# Mutating a nanobody against a NIPSNAP domain

A tryptophan on a helix is the landmark of this site on a NIPSNAP domain-containing protein from Bacteroidota. The rest of the site is largely β-strand, mixing charged and hydrophobic side chains. All structures and binding effects here come from computer modelling, not measurement.

Target sequence: MAFHNKETSIESPIHQLRIYQVPKENRMVFHERFRDHAHRIMKKYGFNIVSIWESNFNNKVEFVYLLEWKDKKTMENAWKNFMADQEWKDIKKESSKIHGTFVENIEDRTLMLTDYSPQKKLLKE

Starting nanobody: DVQLVESGGGLVQPGGSLRLSCAASGRTDDIKVMGWFRQAPGKEREFVVAIFVDAGAEDAVSLEGRFTISRDNAKNTVYLQINSLRPEDTAVYYCASSINSNILGKQALKFMNYWGQGTLVTVSS

Modelled complex:
């Protein structure tokens, strides 16, 4: 009598695409802050980063990364805990005090894999 | 189907501070972004600050560090804190929300679905 519970508890993962527009003058320090601090602290709270890219789009530097989540509630809780992390808050405050604006725009998109995607889960193959 | 009501505007002296409130009602579960814009006489509506509501992140983007946003989820309310007020901050301040897009920054203007009626802030000595 457990197969309905298994079916209802197995949902496709969701993906979260983050697109940041970064001022060109702060491109290097943005990457340093993310690479050396944000990434590590995100891992502490269970973030699952698939890939991290940089692009040049419409004469703007874009920092792009893709996250994989079990479900929306897991995603919401992890972000809440990450944003409340005191070390991260302090790092953002100090870096912004020294360098000014790190992010001019953020776009956030929730993505679902299609049934014809080559893979059904992007992490841990 | 979202109503936004601003409050807290008024006459203030240069160098002072002001806190504006925006209460959302109606179909608030669909809100993805809440933010503040302003329009000075003879000028276009300008992005001030915005925050994600639904994306799991409480990231915020602001025009300048003098503008900060905070959120009270229990009341569906966002607050704009304006510090170090200047005469050029004189404008009608509008609360806005998006139900379709998770975009912060200047680009968010064209994706806002609901607007409040505005609250006037006048900065004069």
């Amino acid at each position: 009598m457990a197969f309905h519970n298994k079916e209802t508890s197995i949902e496709s993962p969701i993906h979260q695409l983050r697109i940041y527009q970064v001022p060109k003058e702060n491109r290097m320090v943005f990457h340093e802050r993310f690479r050396d601090h944000a990434h590590r602290i995100m891992k502490k709270y269970g973030f699952n980063i698939v890939s991290i890219w940089e692009s040049n789009f419409n004469n703007k530097v874009e920092f792009v990364y893709l996250l994989e989540w079990k479900d929306k509630k897991t995603m919401e809780n992890a972000w809440k805990n990450f944003m409340a992390d005191q070390e991260w808050k302090d790092i953002k405050k100090e870096s912004s005090k020294i360098h000014g604006t790190f992010v001019e725009n953020i776009e956030d998109r929730t993505l679902m894999l299609t049934d014809y995607s080559p893979q059904k889960k992007l992490l841990k193959e | 189907d979202v109503q936004l009501v601003e409050s807290g505007g008024g006459l203030v002296q240069p160098g002072g501070s002001l806190r504006l409130s925006c209460a959302a009602s109606g179909r608030t579960d669909d809100i993805k972004v809440m933010g503040w814009f302003r329009q000075a006489p003879g000028k276009e509506r300008e992005f001030v600050v915005a925050i994600f509501v639904d994306a799991g992140a409480e990231d915020a983007v602001s025009l300048e560090g003098r503008f900060t946003i905070s959120r009270d989820n229990a009341k569906n309310t966002v607050y704009l804190q304006i510090n170090s007020l200047r005469p050029e901050d004189t404008a009608v301040y509008y609360c806005a929300s998006s139900i379709n897009s998770n975009i912060l920054g200047k680009q968010a203007l064209k994706f806002m679905n609901y607007w409040g009626q505005g609250t006037l802030v006048t900065v004069s000595s």

Numbering is sequential along each chain, with no antibody scheme. In the starting model, the binder's CDR3 runs along the target's Asn105 to Asp108, while its CDR2 reaches Arg18, Ile106, Asp108 and helical residues including Trp79. Each mutant is built on the running best, initially this design.

## 1. L104P

If L104P is tested, it is predicted to come out far behind the running best. The binder's Leu104, in CDR3, rests against the target's Ile106 and shares a backbone hydrogen bond with it. With proline, the model finds no reliable placement for the binder. Proline lacks an amide hydrogen and restricts the backbone, so it probably disrupts this strand-like pairing.

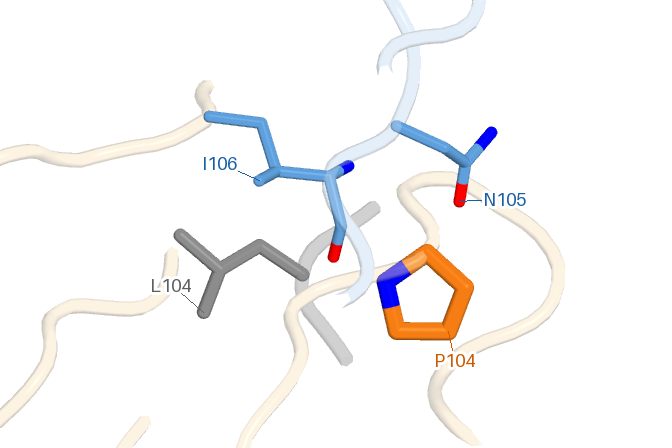
L104P laid onto the earlier pose near target Asn105 and Ile106, with the old side chain gray, the new one orange and target residues blue. Here and below, any dashes link polar atoms that lie close in one sampled model; the text goes by what most predictions agree on, which may be fewer bonds.

## 2. D54M

The predicted summary for D54M is a neutral change, so Asp54 stays. This CDR2 aspartate forms a salt bridge with the target's Lys72 but also lies near the negative Glu76. Methionine only grazes Lys72, and the binder's Ala57 loses contact with target Trp79. Losing an attraction and a repulsion together may roughly cancel out.

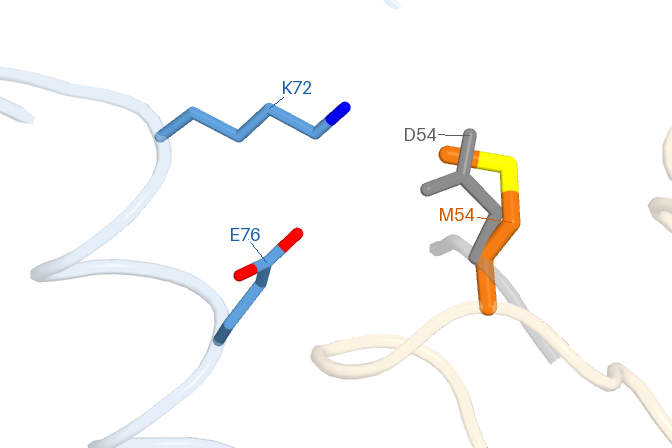
D54M with target Lys72 and Glu76.

## 3. F52S and I103Q

F52S and I103Q are evaluated together, and the computed call is strongly unfavorable. The binder's Phe52, in CDR2, covers target Ile106 and Asp108, whereas serine makes no lasting contact. In CDR3, Gln103 keeps isoleucine's contact with target Glu107 and adds a hydrogen bond to it. Elsewhere, the binder loses its Lys72 salt bridge, its Asp59 contact with Met83 and its backbone bond to Asp108. Removing the ring is a plausible cause, but neither mutation is isolated.

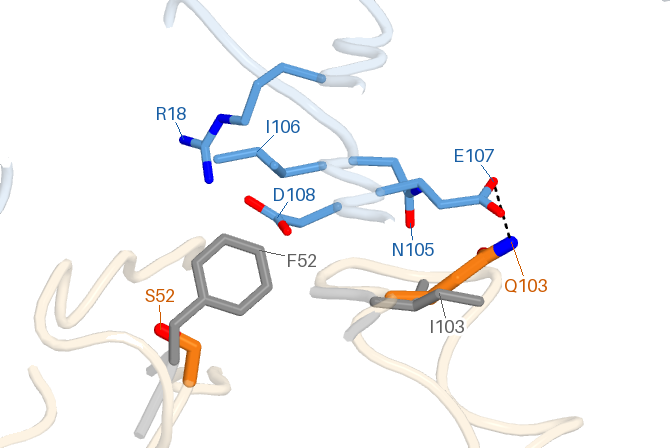
F52S and I103Q with target Arg18 and Asn105 through Asp108.

## 4. F52I and G56K

Introducing F52I and G56K sharply lowers the binder's predicted affinity. Beforehand, Phe52 lies against target Ile106 and Asp108, and Gly56, also in CDR2, skims the helix at Glu76, Trp79 and Lys80. The mutant has no dependable pose. Isoleucine may be a poor substitute for a flat ring, or lysine may crowd the helix.

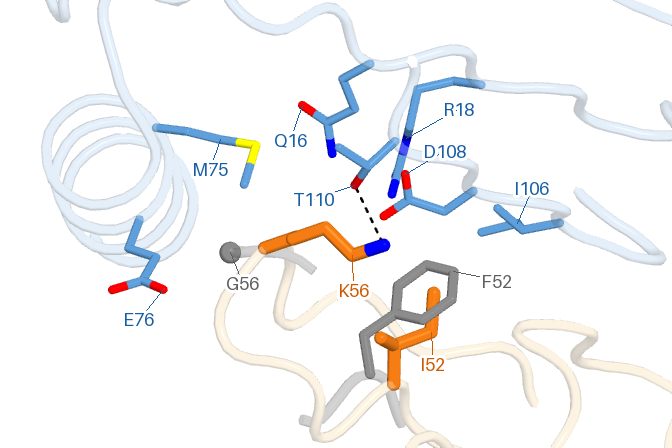
F52I and G56K with target residues including Arg18, Glu76, Ile106 and Asp108.

## 5. L104R

In simulations of the complex, the L104R variant is predicted to bind far less favorably than the running best. Leucine's hydrophobic contact and backbone bond with target Ile106 give way to a complex the model cannot settle. Arginine can still make backbone bonds, so the likelier problem is a long, charged side chain against a nonpolar neighbor.

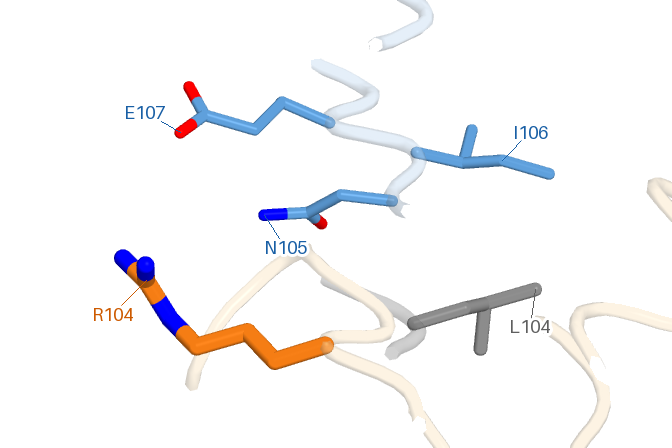
L104R with target Asn105, Ile106 and Glu107.

## 6. E58D

Consider E58D, which is predicted to improve binding and becomes the running best. Both glutamate and aspartate at this CDR2 position only brush the target's Met83. The mutation keeps the charge and shortens the side chain by a carbon, and the contacts do not explain the gain.

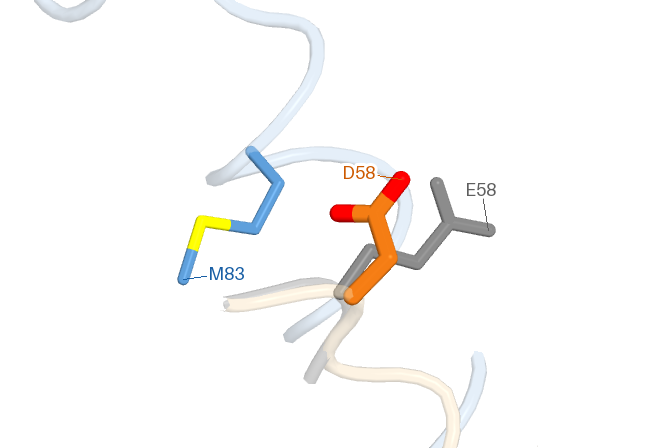
E58D beside target Met83.

## 7. N102K

If N102K is tested, it should, by prediction, come out ahead of the running best, so it is carried forward with E58D. Like asparagine, the binder's Lys102 in CDR3 lies against target Asp108 and bonds to it backbone to backbone. A positive charge near that acid is a plausible advantage, although this model shows no salt bridge between them.

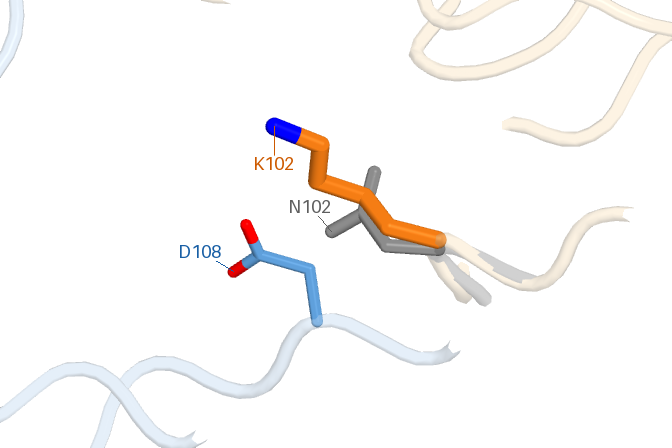
N102K beside target Asp108.

## 8. K102S

The modelled summary for K102S is a large setback. Serine retains both the backbone bond and the contact with target Asp108, so the contacts alone do not account for it. Lysine's charge or reach may be what matters, since serine has neither.

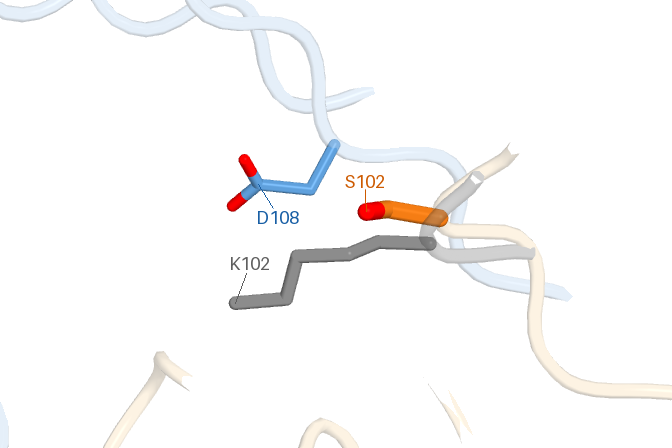
K102S beside target Asp108.

## 9. K32R and I103R

The computed call on K32R with I103R is unfavorable. Binder position 32, in CDR1, has no persistent target contact as lysine or arginine. Arg103 keeps isoleucine's contact with target Glu107 and adds a salt bridge, but also approaches the positive Arg109.

The binder's Lys102 gains a salt bridge to Asp108, while its Asp59 loses touch with Ile106 and its Leu104 loses a hydrogen bond to Asn105. Repulsion and these losses may outweigh the new ion pairs, though K32R could also contribute.

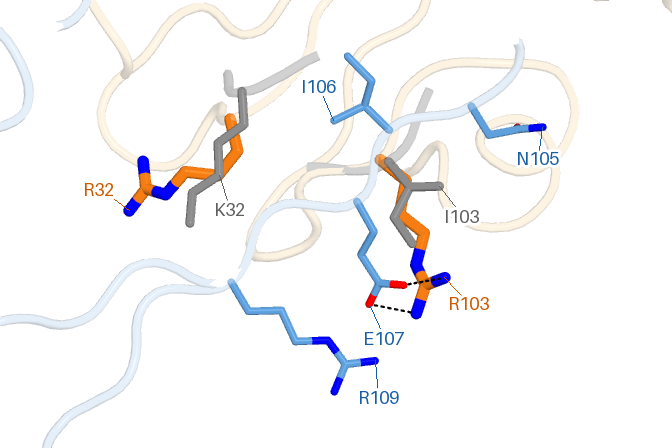
The K32R and I103R mutant, with target Asn105, Ile106, Glu107 and Arg109.

## 10. G105T and Q107R

Introducing G105T and Q107R into CDR3 greatly lowers predicted affinity. Threonine, like glycine, makes only glancing contact with target Glu104 and Asn105. The binder's Gln107 had rested on Asn105 with a hydrogen bond involving the backbone, and arginine gives this up and sits near the like-charged target Lys60.

Binder Leu104 and Lys106 also lose their bonds to Asn105, and Val61 leaves target Glu104, although the Lys102 salt bridge to Asp108 appears. Either mutation could be unsettling the loop.

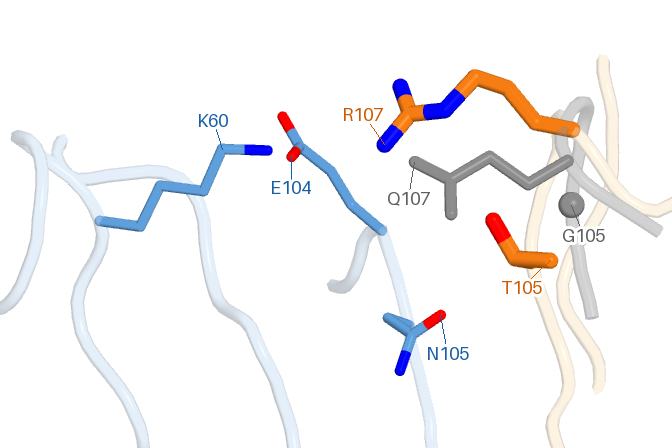
G105T and Q107R with target Lys60, Glu104 and Asn105, the old binder laid onto the new pose.

## 11. A57G and L104I

In simulations, the variant with A57G and L104I is predicted to bind more favorably than the running best, and both mutations are kept. In CDR2, Gly57 trades alanine's contact with target Trp79 for light touches on Trp79, Lys80 and Met83. Ile104 preserves leucine's contact and backbone bond with target Ile106, though not its bond to Asn105.

The binder gains hydrogen bonds from framework Leu63 to target Thr101 and from Lys106 to the backbone of target Glu104, plus the Lys102 salt bridge to Asp108. Its Asp59 loses contact with Ile106, and its Val61 with Glu104. Isoleucine's preference for extended backbones may help, but the credit belongs to the pair.

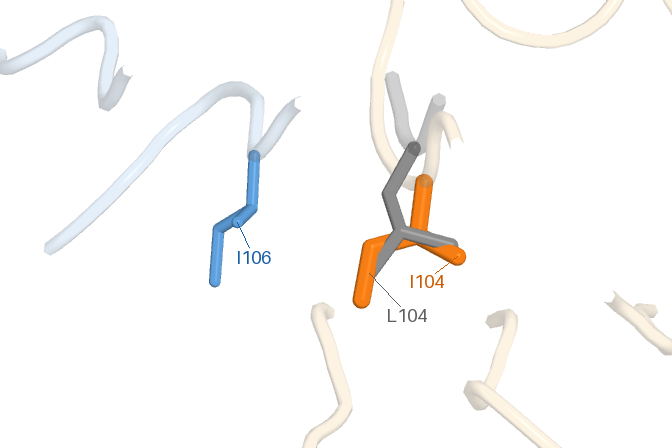
L104I beside target Ile106.

## 12. I104W

Consider I104W, which is expected to worsen binding severely. Tryptophan loses isoleucine's contact and backbone bond with target Ile106 and only skims Glu104 and Asn105. The binder shifts: Ser101 takes over the backbone bond to target Asp108, Lys102 moves against Asn105, and Leu63 releases Thr101. The indole is probably too bulky to preserve the pairing.

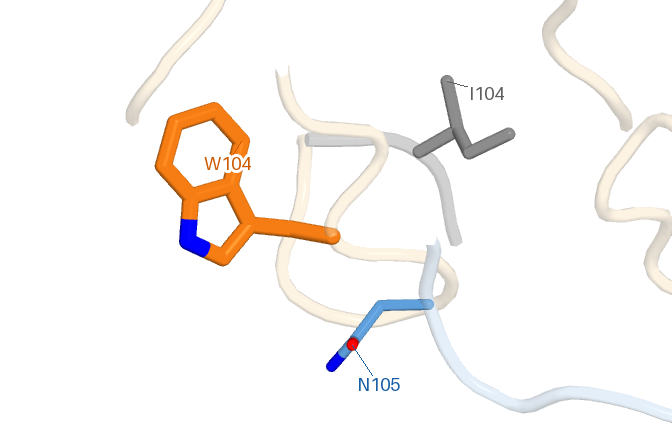
I104W near target Asn105, the old binder laid onto the new pose.

## 13. G105T

If G105T is tested alone, the prediction puts it far behind the running best. Threonine presses on target Asn105, which glycine only brushed, and the pose shifts. Binder Ile104 comes off target Ile106, and binder Lys106 loses its backbone bond and salt bridge to target Glu104. New contacts, including a salt bridge from binder Asp58 to target Lys92, do not compensate.

The loop probably needs glycine's small size or backbone freedom. G105T may therefore also have hurt mutant 10.

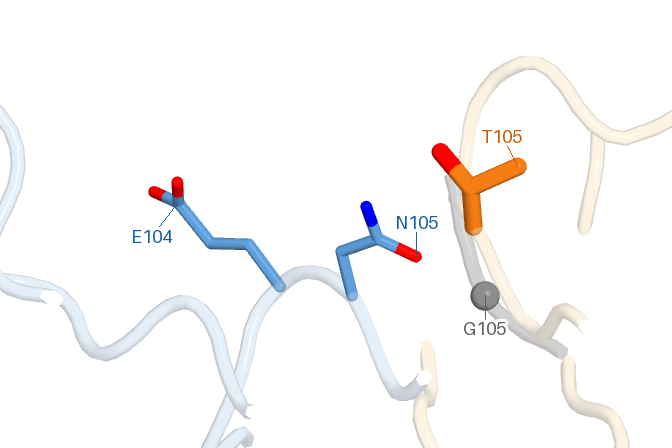
G105T with target Glu104 and Asn105.

## 14. Q107Y

The predicted summary for Q107Y is little change, and Gln107 stays. Tyrosine keeps glutamine's contact and hydrogen bond with target Asn105 and also reaches Gln21, while binder Val61 loses touch with target Val103. The position seems to have room for a neutral ring without profiting from it.

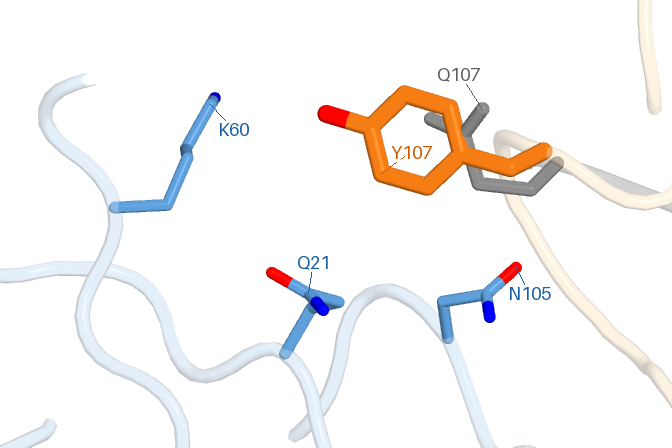
Q107Y with target Gln21, Lys60 and Asn105.

## 15. K102V

For K102V, the computed call is strongly unfavorable. Valine keeps the backbone bond and contact with target Asp108 and touches Arg109, but cannot form lysine's salt bridge. Binder Lys106 also loses its salt bridge to target Glu104, and Val61 leaves Val103, while Asp54 again sits by Lys72 and Glu76. With asparagine, serine and valine all trailing lysine, a long, positive side chain seems to suit this position.

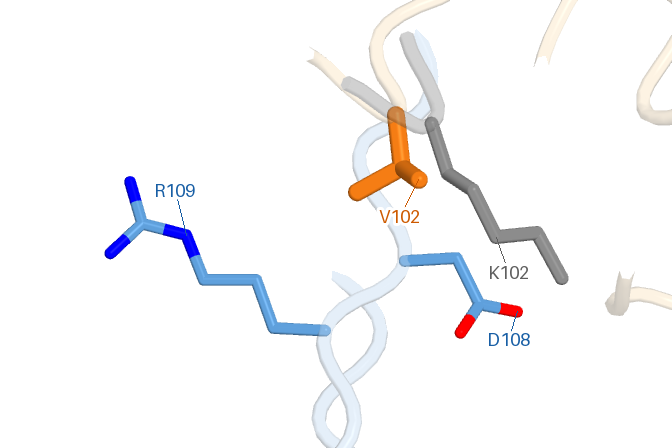
K102V with target Asp108 and Arg109.

## What this target wants from a binder

The best design overall is mutant 11, carrying A57G, E58D, N102K and L104I. It is predicted to bind far better than the start, with a confidently modelled interface.

Final sequence: DVQLVESGGGLVQPGGSLRLSCAASGRTDDIKVMGWFRQAPGKEREFVVAIFVDAGGDDAVSLEGRFTISRDNAKNTVYLQINSLRPEDTAVYYCASSINSKIIGKQALKFMNYWGQGTLVTVSS

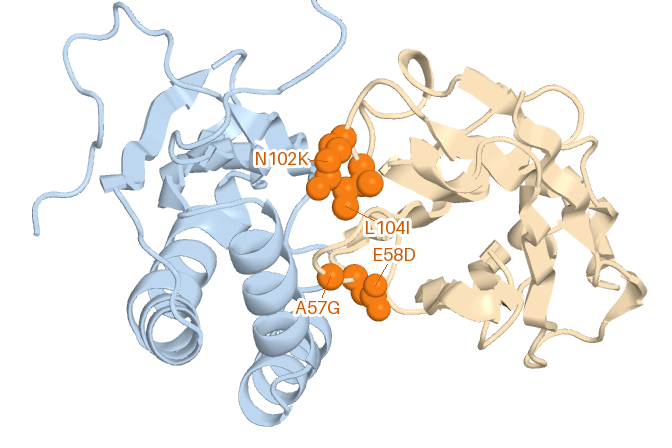
The final complex, with the target pale blue, the binder pale orange and side chains that differ from the start as orange spheres.

The predictions favor a CDR3 whose backbone pairs with the target strand, with binder positions 102, 104 and 106 meeting target Asp108, Ile106 and Glu104. They favor lysine at 102, a medium-sized aliphatic residue at 104 and glycine at 105. Binder Lys106, never mutated, adds a salt bridge to Glu104. Isoleucine at 103 is the safest choice tried, and position 107 accepts glutamine or tyrosine against target Asn105.

Outside CDR3, the best model has binder Phe52 and Val61 against target Ile106, Asp59 paired with Arg18, and Leu63 bonded to Thr101. Phe52 looks worth keeping, although it was only replaced in double mutants. Aspartate is preferred to glutamate at 58, while the charge at 54 seems dispensable.

The predictions argue against proline, arginine or tryptophan at binder position 104, threonine at 105, and short uncharged residues at 102. Arginine at 103 or 107 also deserves caution: each appears only in a double mutant, but each lands near a positive target residue.